Client: An arginine near the target's N terminus meets three side-by-side parts of my nanobody: a stretch of backbone, a phenylalanine and a tryptophan. The target is bacterial large ribosomal subunit protein uL24.

Target sequence: MKKIRKGDRVVILSGNDKGRSGEVIKVNPGESKALVRGINMVKRHQRQTQKQEAGIISKEAPIHLSNLAIADPKDGKPTRVGFRMNADGGKVRFAKRSGELIDG

Starting nanobody: QVQLQESGGGLVQAGGSLRLSCAASGSISSPFIMGWYRQAPGKEREFVAGILWSGRASYADSVKGRFTISRDNAKNTVYLQMNSLKPEDTAVYYCAVTEYYRDDPLGRDQSSMDYWGQGTQVTVSS

Computed backbone of the complex, before any changes:
């Protein structure tokens, strides 16, 4: 079971963005990294394409999952993730700190 | 570069209702905590209500049961429904937001907030 998924609200635990929070927009499980909206912004040189103008843009760079924690829906504090079975037989995540459901 | 625009203030009779709103725009992408504070003449600014991205809210004791905070995450907008208004609710009401987690659940400490609106006057006549 993956603990951090696209759409999750996370808190940044280290680095220049320590303490910031944001929504996970992509997870790369093979590299143990994620993109978080507005976090770890870098400038990239964008070549002109049929759909995009050339120029310098700001984009999220990957951040290692070890530097992220799920924000507890109850109070926003960083939390560890637990799993339990729902009535449909699927697994759902919960914040171990508060017991609150992460998935709904 | 971040702008907060409050609206909805005004004059109202005691027992009446007002709805405040505040939209955050500019270089802010994911407000973590949004909240409302107020400052009456001659008093320090005080917490009224705060709300997480998850919808979890907290209220000052003086407004519990009368005020309701809510937010629209798609619009980065926070609302304060104020019912059963009293003359002591008269104040300038400020919207505030942060994108940071701090050890201050739901934004009760105003030092946890990074961006502030200019305020909107609420006057409750007796």
């Amino acid at each position: 079971m993956k603990k951090i998924r696209k759409g999750d609200r996370v808190v940044i635990l280290s680095g220049n963005d320590k303490g910031r929070s944001g929504e996970v927009i992509k997870v790369n499980p093979g590299e143990s990294k994620a993109l978080v909206r507005g976090i770890n912004m870098v400038k990239r040189h964008q070549r002109q394409t049929q759909k995009q103008e050339a120029g310098i843009i700001s984009k999220e760079a990957p951040i290692h999952l070890s530097n992220l924690a799920i924000a507890d829906p109850k109070d926003g504090k960083p939390t560890r993730v637990g799993f339990r079975m729902n009535a449909d037989g699927g697994k759902v995540r919960f914040a171990k700190r508060s017991g609150e459901l992460i998935d709904g | 570069q971040v702008q907060l625009q409050e609206s909805g203030g005004g004059l109202v009779q005691a027992g009446g209702s007002l709805r405040l709103s505040c939209a955050a725009s500019g270089s802010i992408s994911s407000p973590f905590i949004m909240g409302w504070y107020r400052q009456a003449p001659g008093k320090e600014r005080e917490f009224v209500a705060g709300i997480l991205w998850s919808g979890r809210a907290s209220y000052a004791d003086s407004v519990k049961g009368r005020f309701t905070i809510s937010r629209d995450n798609a619009k980065n907008t926070v609302y304060l429904q104020m019912n059963s208004l009293k003359p002591e609710d008269t104040a300038v009401y400020y919207c505030a937001v942060t994108e940071y987690y701090r050890d201050d659940p739901l934004g009760r400490d105003q030092s946890s907030m990074d961006y502030w609106g200019q305020g909107t006057q609420v006057t409750v006549s007796s």

Consultant: That is target R9, numbering each chain sequentially. All structures and outcomes here are computed predictions, untested by experiment. Binder S30, F32 and W53 surround R9, CDR2 lies along the target's P73 to G76 loop, and CDR3 pairs backbone to backbone with target G19 and S21. Each trial is compared with the parent, the best design so far.

Client: Binder W53 rests against target R9, A71, P73 and G76, and binder Y100 against target G19 and R20. What does W53R+Y100R do?

Consultant: It ranks far worse, with no reliable placement on the target. Replacing a broad ring with a positive charge beside target R9 may be costly, though the substitutions aren't separated.

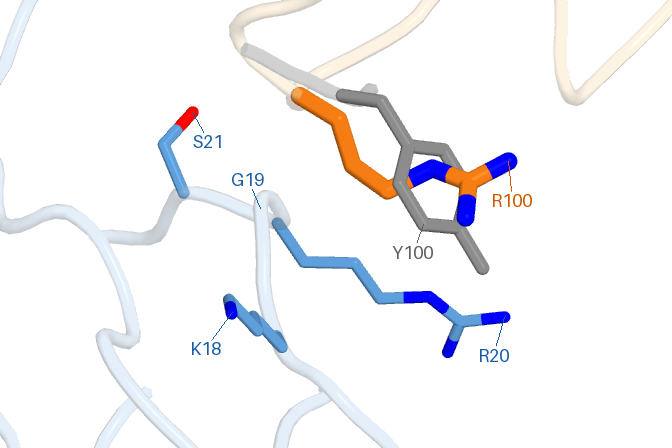
Y100R, with the old side chain gray, the new one orange, and target K18, G19, R20 and S21 blue. These views use one predicted model apiece and draw its polar contacts as dashes; the description keeps to bonds found in a majority of the models.

Client: And F32P+L52M? F32 touches target R9, S21 and G76, while L52 touches target D75.

Consultant: Computed binding goes down, and the pose is uncertain. Proline may distort CDR1, or flexible methionine may fit less snugly than leucine.

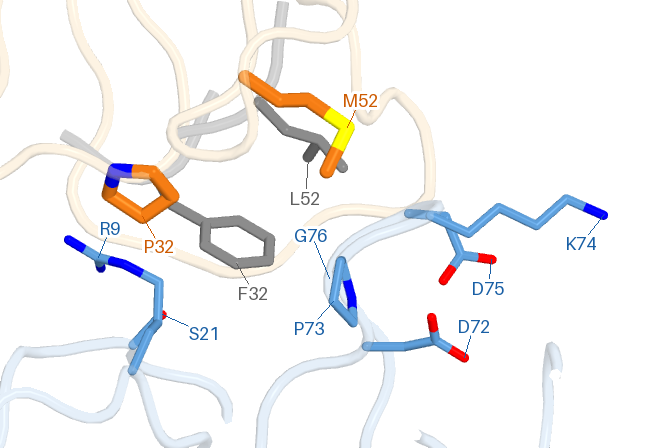
F32P+L52M near target R9, S21, D75 and G76.

Client: R56 lies against target K74 and forms a salt bridge with target E100; P105 meets target D75. How does R56I+P105R fare?

Consultant: Predicted affinity decreases sharply. No dependable pose emerges, but isoleucine cannot keep the salt bridge, and losing proline could loosen CDR3.

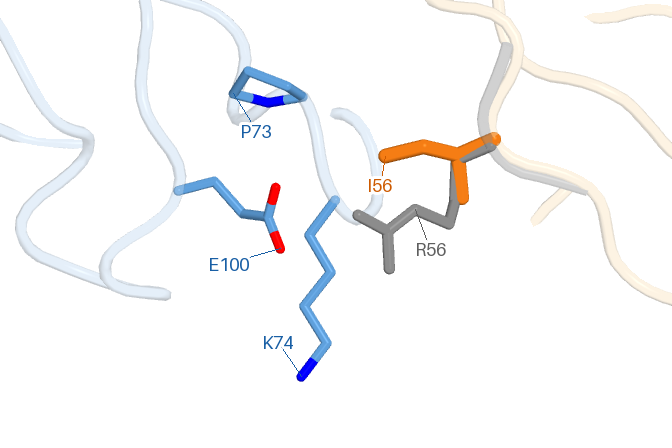
R56I, overlaid on the parent's pose, beside target P73, K74 and E100.

Client: What about L52I+R56Q, changing the contacts with target D75, K74 and E100?

Consultant: It is inferior by the score, and its contacts are unresolved. Glutamine lacks the charge that complements target E100, and isoleucine's earlier branching may suit the loop poorly.

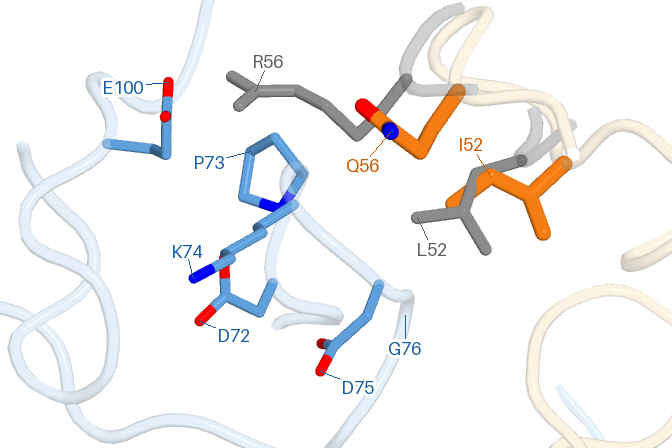
L52I+R56Q near target K74, D75 and E100.

Client: S54 touches target P73 and hydrogen-bonds to its backbone; Y100 covers target G19 and R20. What comes of S54G+Y100L?

Consultant: It is expected to be a much weaker binder. The model cannot place it confidently; losing serine's hydroxyl is one plausible cause.

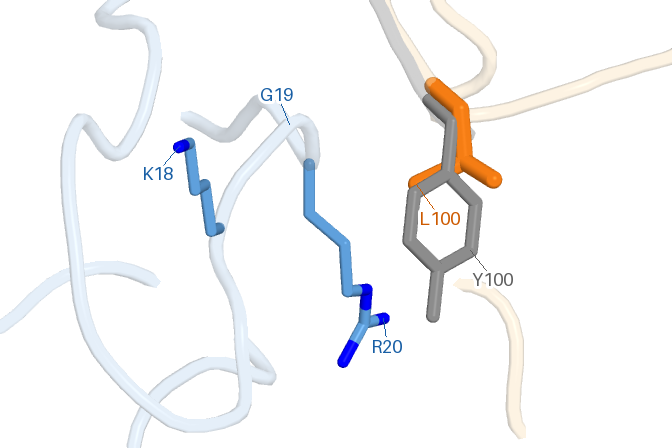
Y100L beside target K18, G19 and R20.

Client: Take R56W+D103N. R56 pairs with target E100, while D103 has no consistent partner.

Consultant: That ranks worse, without a settled pose. I suspect the lost salt bridge, which bulky, neutral tryptophan cannot replace.

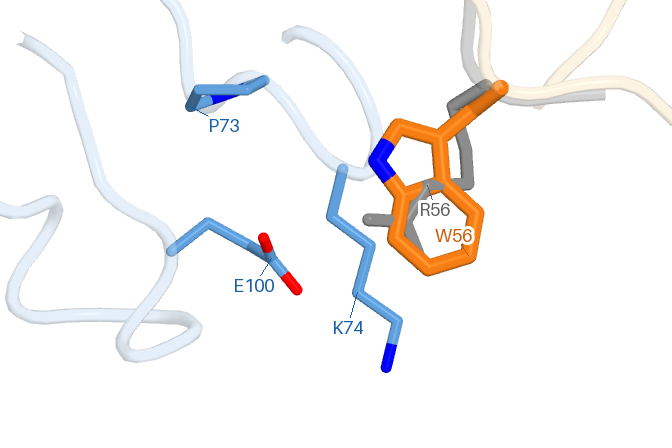
R56W near target P73, K74 and E100.

Client: S29 grazes target R37 and G38, and L52 leans on target D75. What happens with S29Q+L52S?

Consultant: Computed binding goes down steeply. The geometry is unclear, but serine is probably too small to supply leucine's packing.

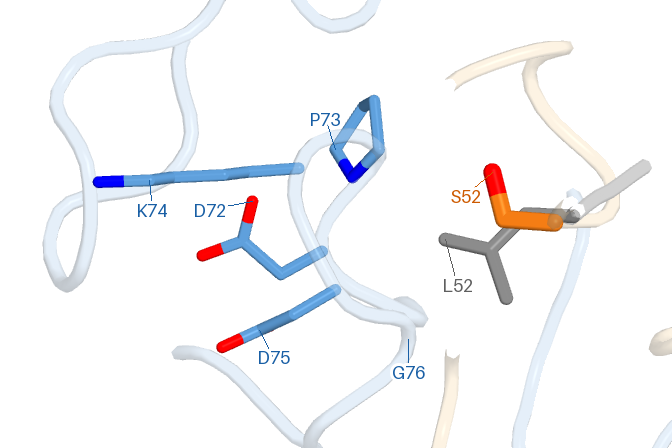
L52S, superimposed on the parent's pose, along target D72 to G76.

Client: And S30R+S54G? The S30 backbone hydrogen-bonds to target R9, and S54 to the backbone of target P73.

Consultant: By the score it is far inferior, and no trustworthy arrangement appears. The new arginine could repel target R9, while glycine has no side chain to offer target P73.

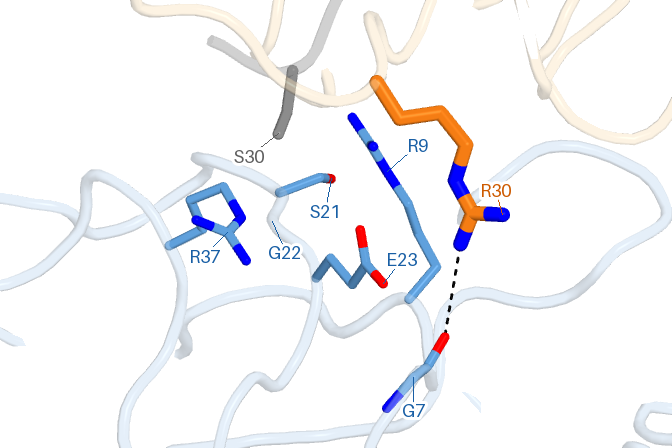
S30R among target R9, S21, E23 and R37.

Client: E99 makes a salt bridge with target R20 and backbone hydrogen bonds with target S21; Y100 lies over target G19 and R20. How about E99H+Y100R?

Consultant: Predicted affinity increases, and this becomes the parent. H99 loses the salt bridge but keeps the bonds to target S21. R100 preserves the packing and adds a hydrogen bond to the backbone of target K18, which may outweigh sitting near positive target R20. Neither substitution earns sole credit, but W53R now looks the likelier culprit in the first trial.

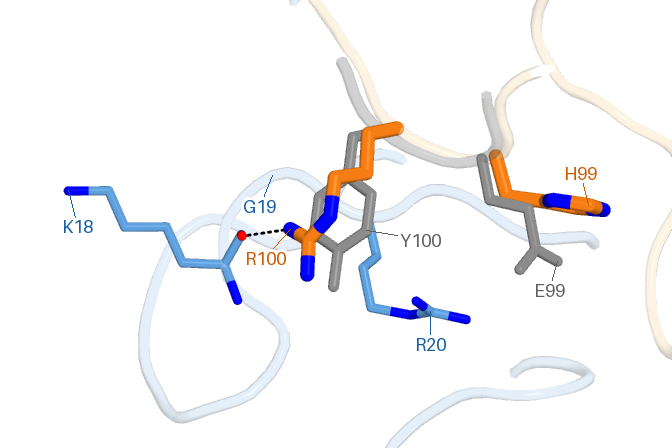
E99H+Y100R beside target K18, G19 and R20.

Client: In this parent S29 rests on target R37, and the S30 backbone still holds target R9. What does S29I+S30Y give?

Consultant: A far worse ranking, with the placement in doubt. Two bulky side chains may crowd a turn that accommodates serines.

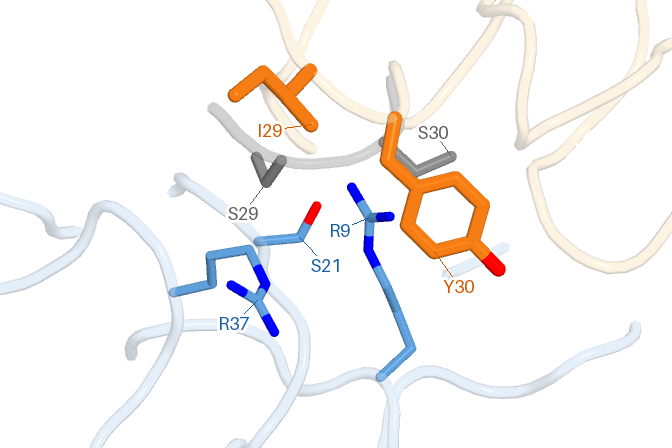
S29I+S30Y near target R9, S21 and R37.

Client: Consider S29K+R56Q. S29 meets target R37; R56 bridges to target E100 but lies against the like-charged target K74.

Consultant: Predicted affinity decreases greatly, leaving no clear pose. Lysine may repel target R37, and any relief near target K74 apparently fails to cover the pair's costs.

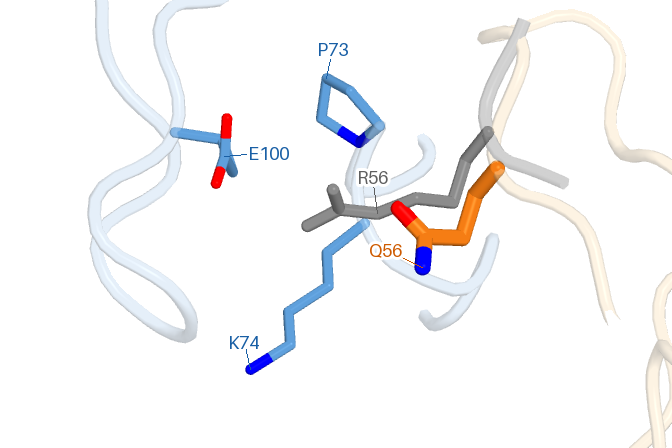
R56Q with target P73, K74 and E100.

Client: Y101 nestles against target V11, G76, K77 and P78, its backbone bonded to target G19. What of R56E+Y101H, which also changes the partner of target E100?

Consultant: Expect a much weaker binder. The contacts can't be read reliably, but glutamate would face another negative charge, and histidine offers less hydrophobic surface than tyrosine.

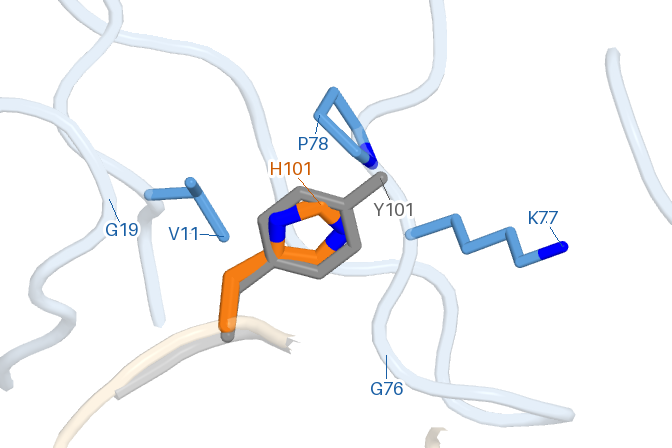
Y101H among target V11, G19, K77 and P78.

Client: I28 touches target R37, and F32 touches target R9, S21, A71 and G76. How does I28F+F32L do?

Consultant: Computed binding goes up, so both substitutions join the parent. F28 spans target R37 and G38, while L32 keeps the old contacts except target A71. S30 gains another hydrogen bond to target R9, R56 gains one to the backbone of target K74, and Y101 now presses on target G19. Perhaps the smaller leucine lets the loops settle while the new ring extends the edge.

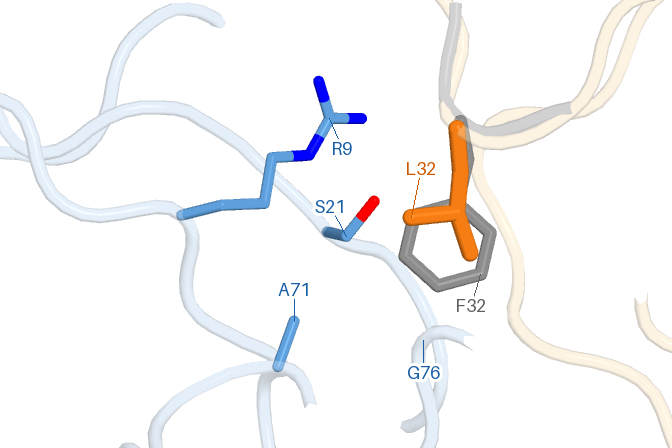
F32L against target R9, S21, A71 and G76.

Client: And L52I+R100G? L52 sits on target D75; R100 bonds to target K18 and covers target G19 and R20.

Consultant: It ranks far worse. Both new residues merely brush the target. The added bond from S30 to target R9 goes, as does R56's packing on target K74, although D103 gains a salt bridge with target K77. Lost packing at both positions probably dominates.

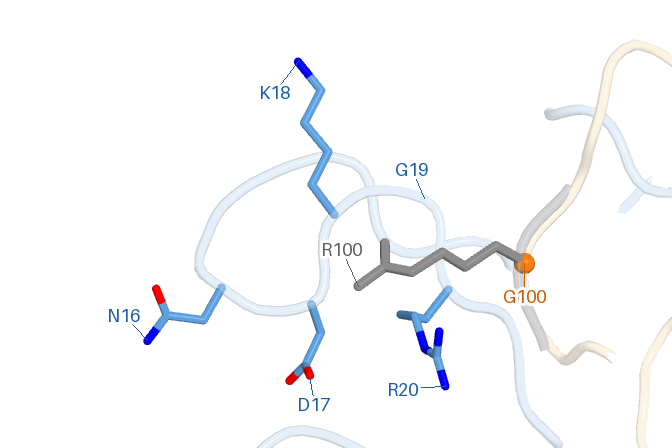
R100G beside target K18, G19 and R20.

Client: F28 covers target R37 and G38, and the H99 backbone bonds to target S21. What about F28T+H99Q?

Consultant: The ranking is essentially unchanged, so the parent stays. T28 makes only glancing contact, and Q99 keeps the backbone pairing with target S21. S30 loses its added bond to target R9, while D103 bridges to target K77, possibly compensating.

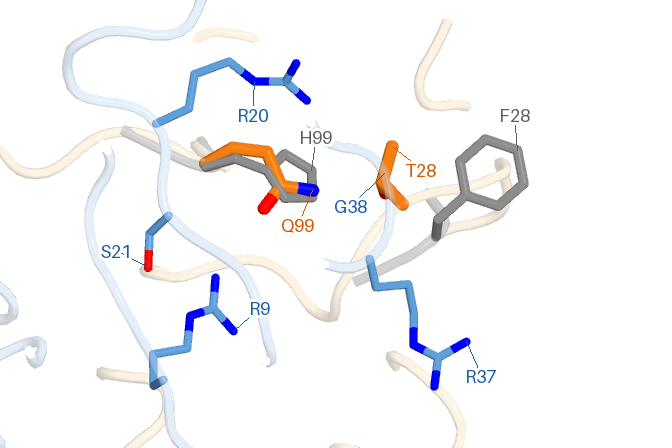
F28T+H99Q near target R20, S21, R37 and G38.

Client: P31 only skims target R9, and D103 only skims target K77. What does P31F+D103A do?

Consultant: It is far inferior by the score. Both positions remain marginal, and F28 slips off target G38, which hardly explains so large a drop. Proline may be shaping CDR1.

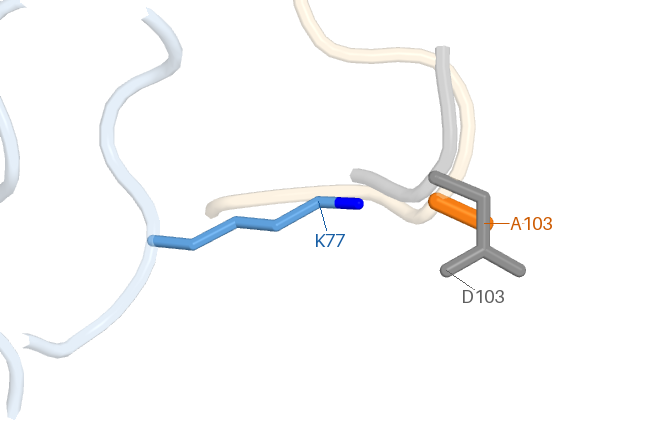
D103A beside target K77.

Client: S30 hydrogen-bonds to target R9 through both backbone and side chain, and S54 to the backbone of target P73. How does S30F+S54M compare?

Consultant: Computed binding goes down a long way. Both replacements lie against the same partners, and W53 gains contact with target G76, but the hydroxyl bonds vanish. Greasy contact seems a poor exchange for them.

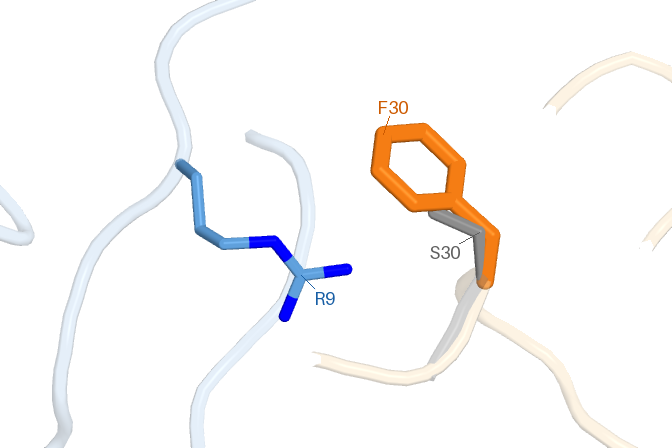
S30F next to target R9.

Client: L52 contacts target D75, while R56 engages target K74 and E100. What follows from L52D+R56K?

Consultant: A large decrease in predicted affinity, with no convincing pose. Aspartate likely repels target D75, and lysine, though positive, may not reach both partners as arginine's forked tip does.

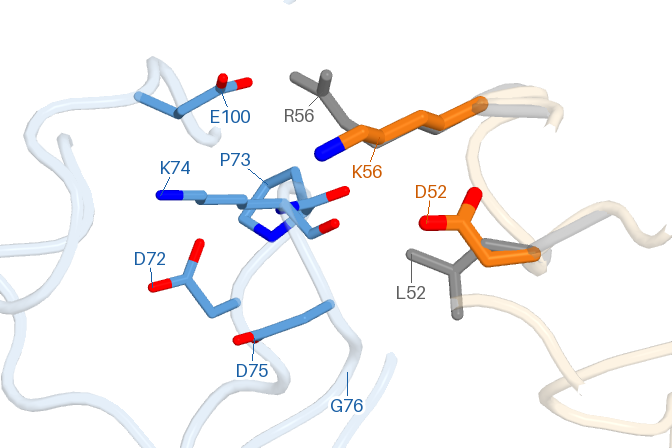
L52D+R56K, laid onto the parent's pose, near target K74, D75 and E100.

Client: What about F28T+P31F, with F28 lying across target R37 and G38, and P31 just reaching target R9?

Consultant: It ranks worse. Both new residues touch only lightly; L32 loses its packing on target G76, and Y101 on target G19. Both trials containing P31F decline, which suggests that proline supports the loop's shape.

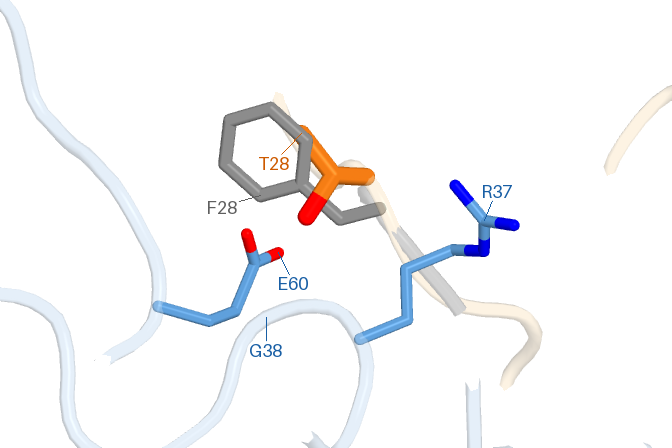
F28T near target R37, G38 and E60.

Client: Which design is best overall?

Consultant: The one carrying I28F+F32L+E99H+Y100R. It ranks far better than the start, and its predicted interface is moderately confident.

Its sequence: QVQLQESGGGLVQAGGSLRLSCAASGSFSSPLIMGWYRQAPGKEREFVAGILWSGRASYADSVKGRFTISRDNAKNTVYLQMNSLKPEDTAVYYCAVTHRYRDDPLGRDQSSMDYWGQGTQVTVSS

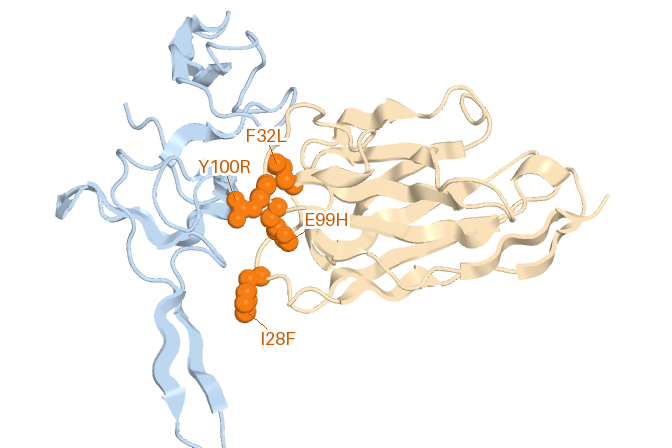
The final complex, with the target pale blue, the binder pale orange and the side chains of I28F+F32L+E99H+Y100R as orange spheres.

Client: So what does this target want from a binder?

Consultant: Substitutions come in pairs here, so individual preferences are inferences. The predictions favor hydrophobic packing around target R9 from binder L32 and W53, with L52 against target D75 and Y101 against target V11 and P78. F28 extends the surface over target R37 and G38, though it seems less essential.

They also favor precise polar contacts: small hydroxyls at binder 30 and 54 for target R9 and P73, and arginines at binder 56, for target K74 and E100, and at binder 100, for the backbone of target K18. Binder 99 works through its backbone and appears to tolerate different polar side chains.

They argue against bulk at binder 30, positive charge at 29, 30 or 53 near the target's arginines, replacing L52 or R56, stripping position 100 to glycine, and moving proline into or out of CDR1.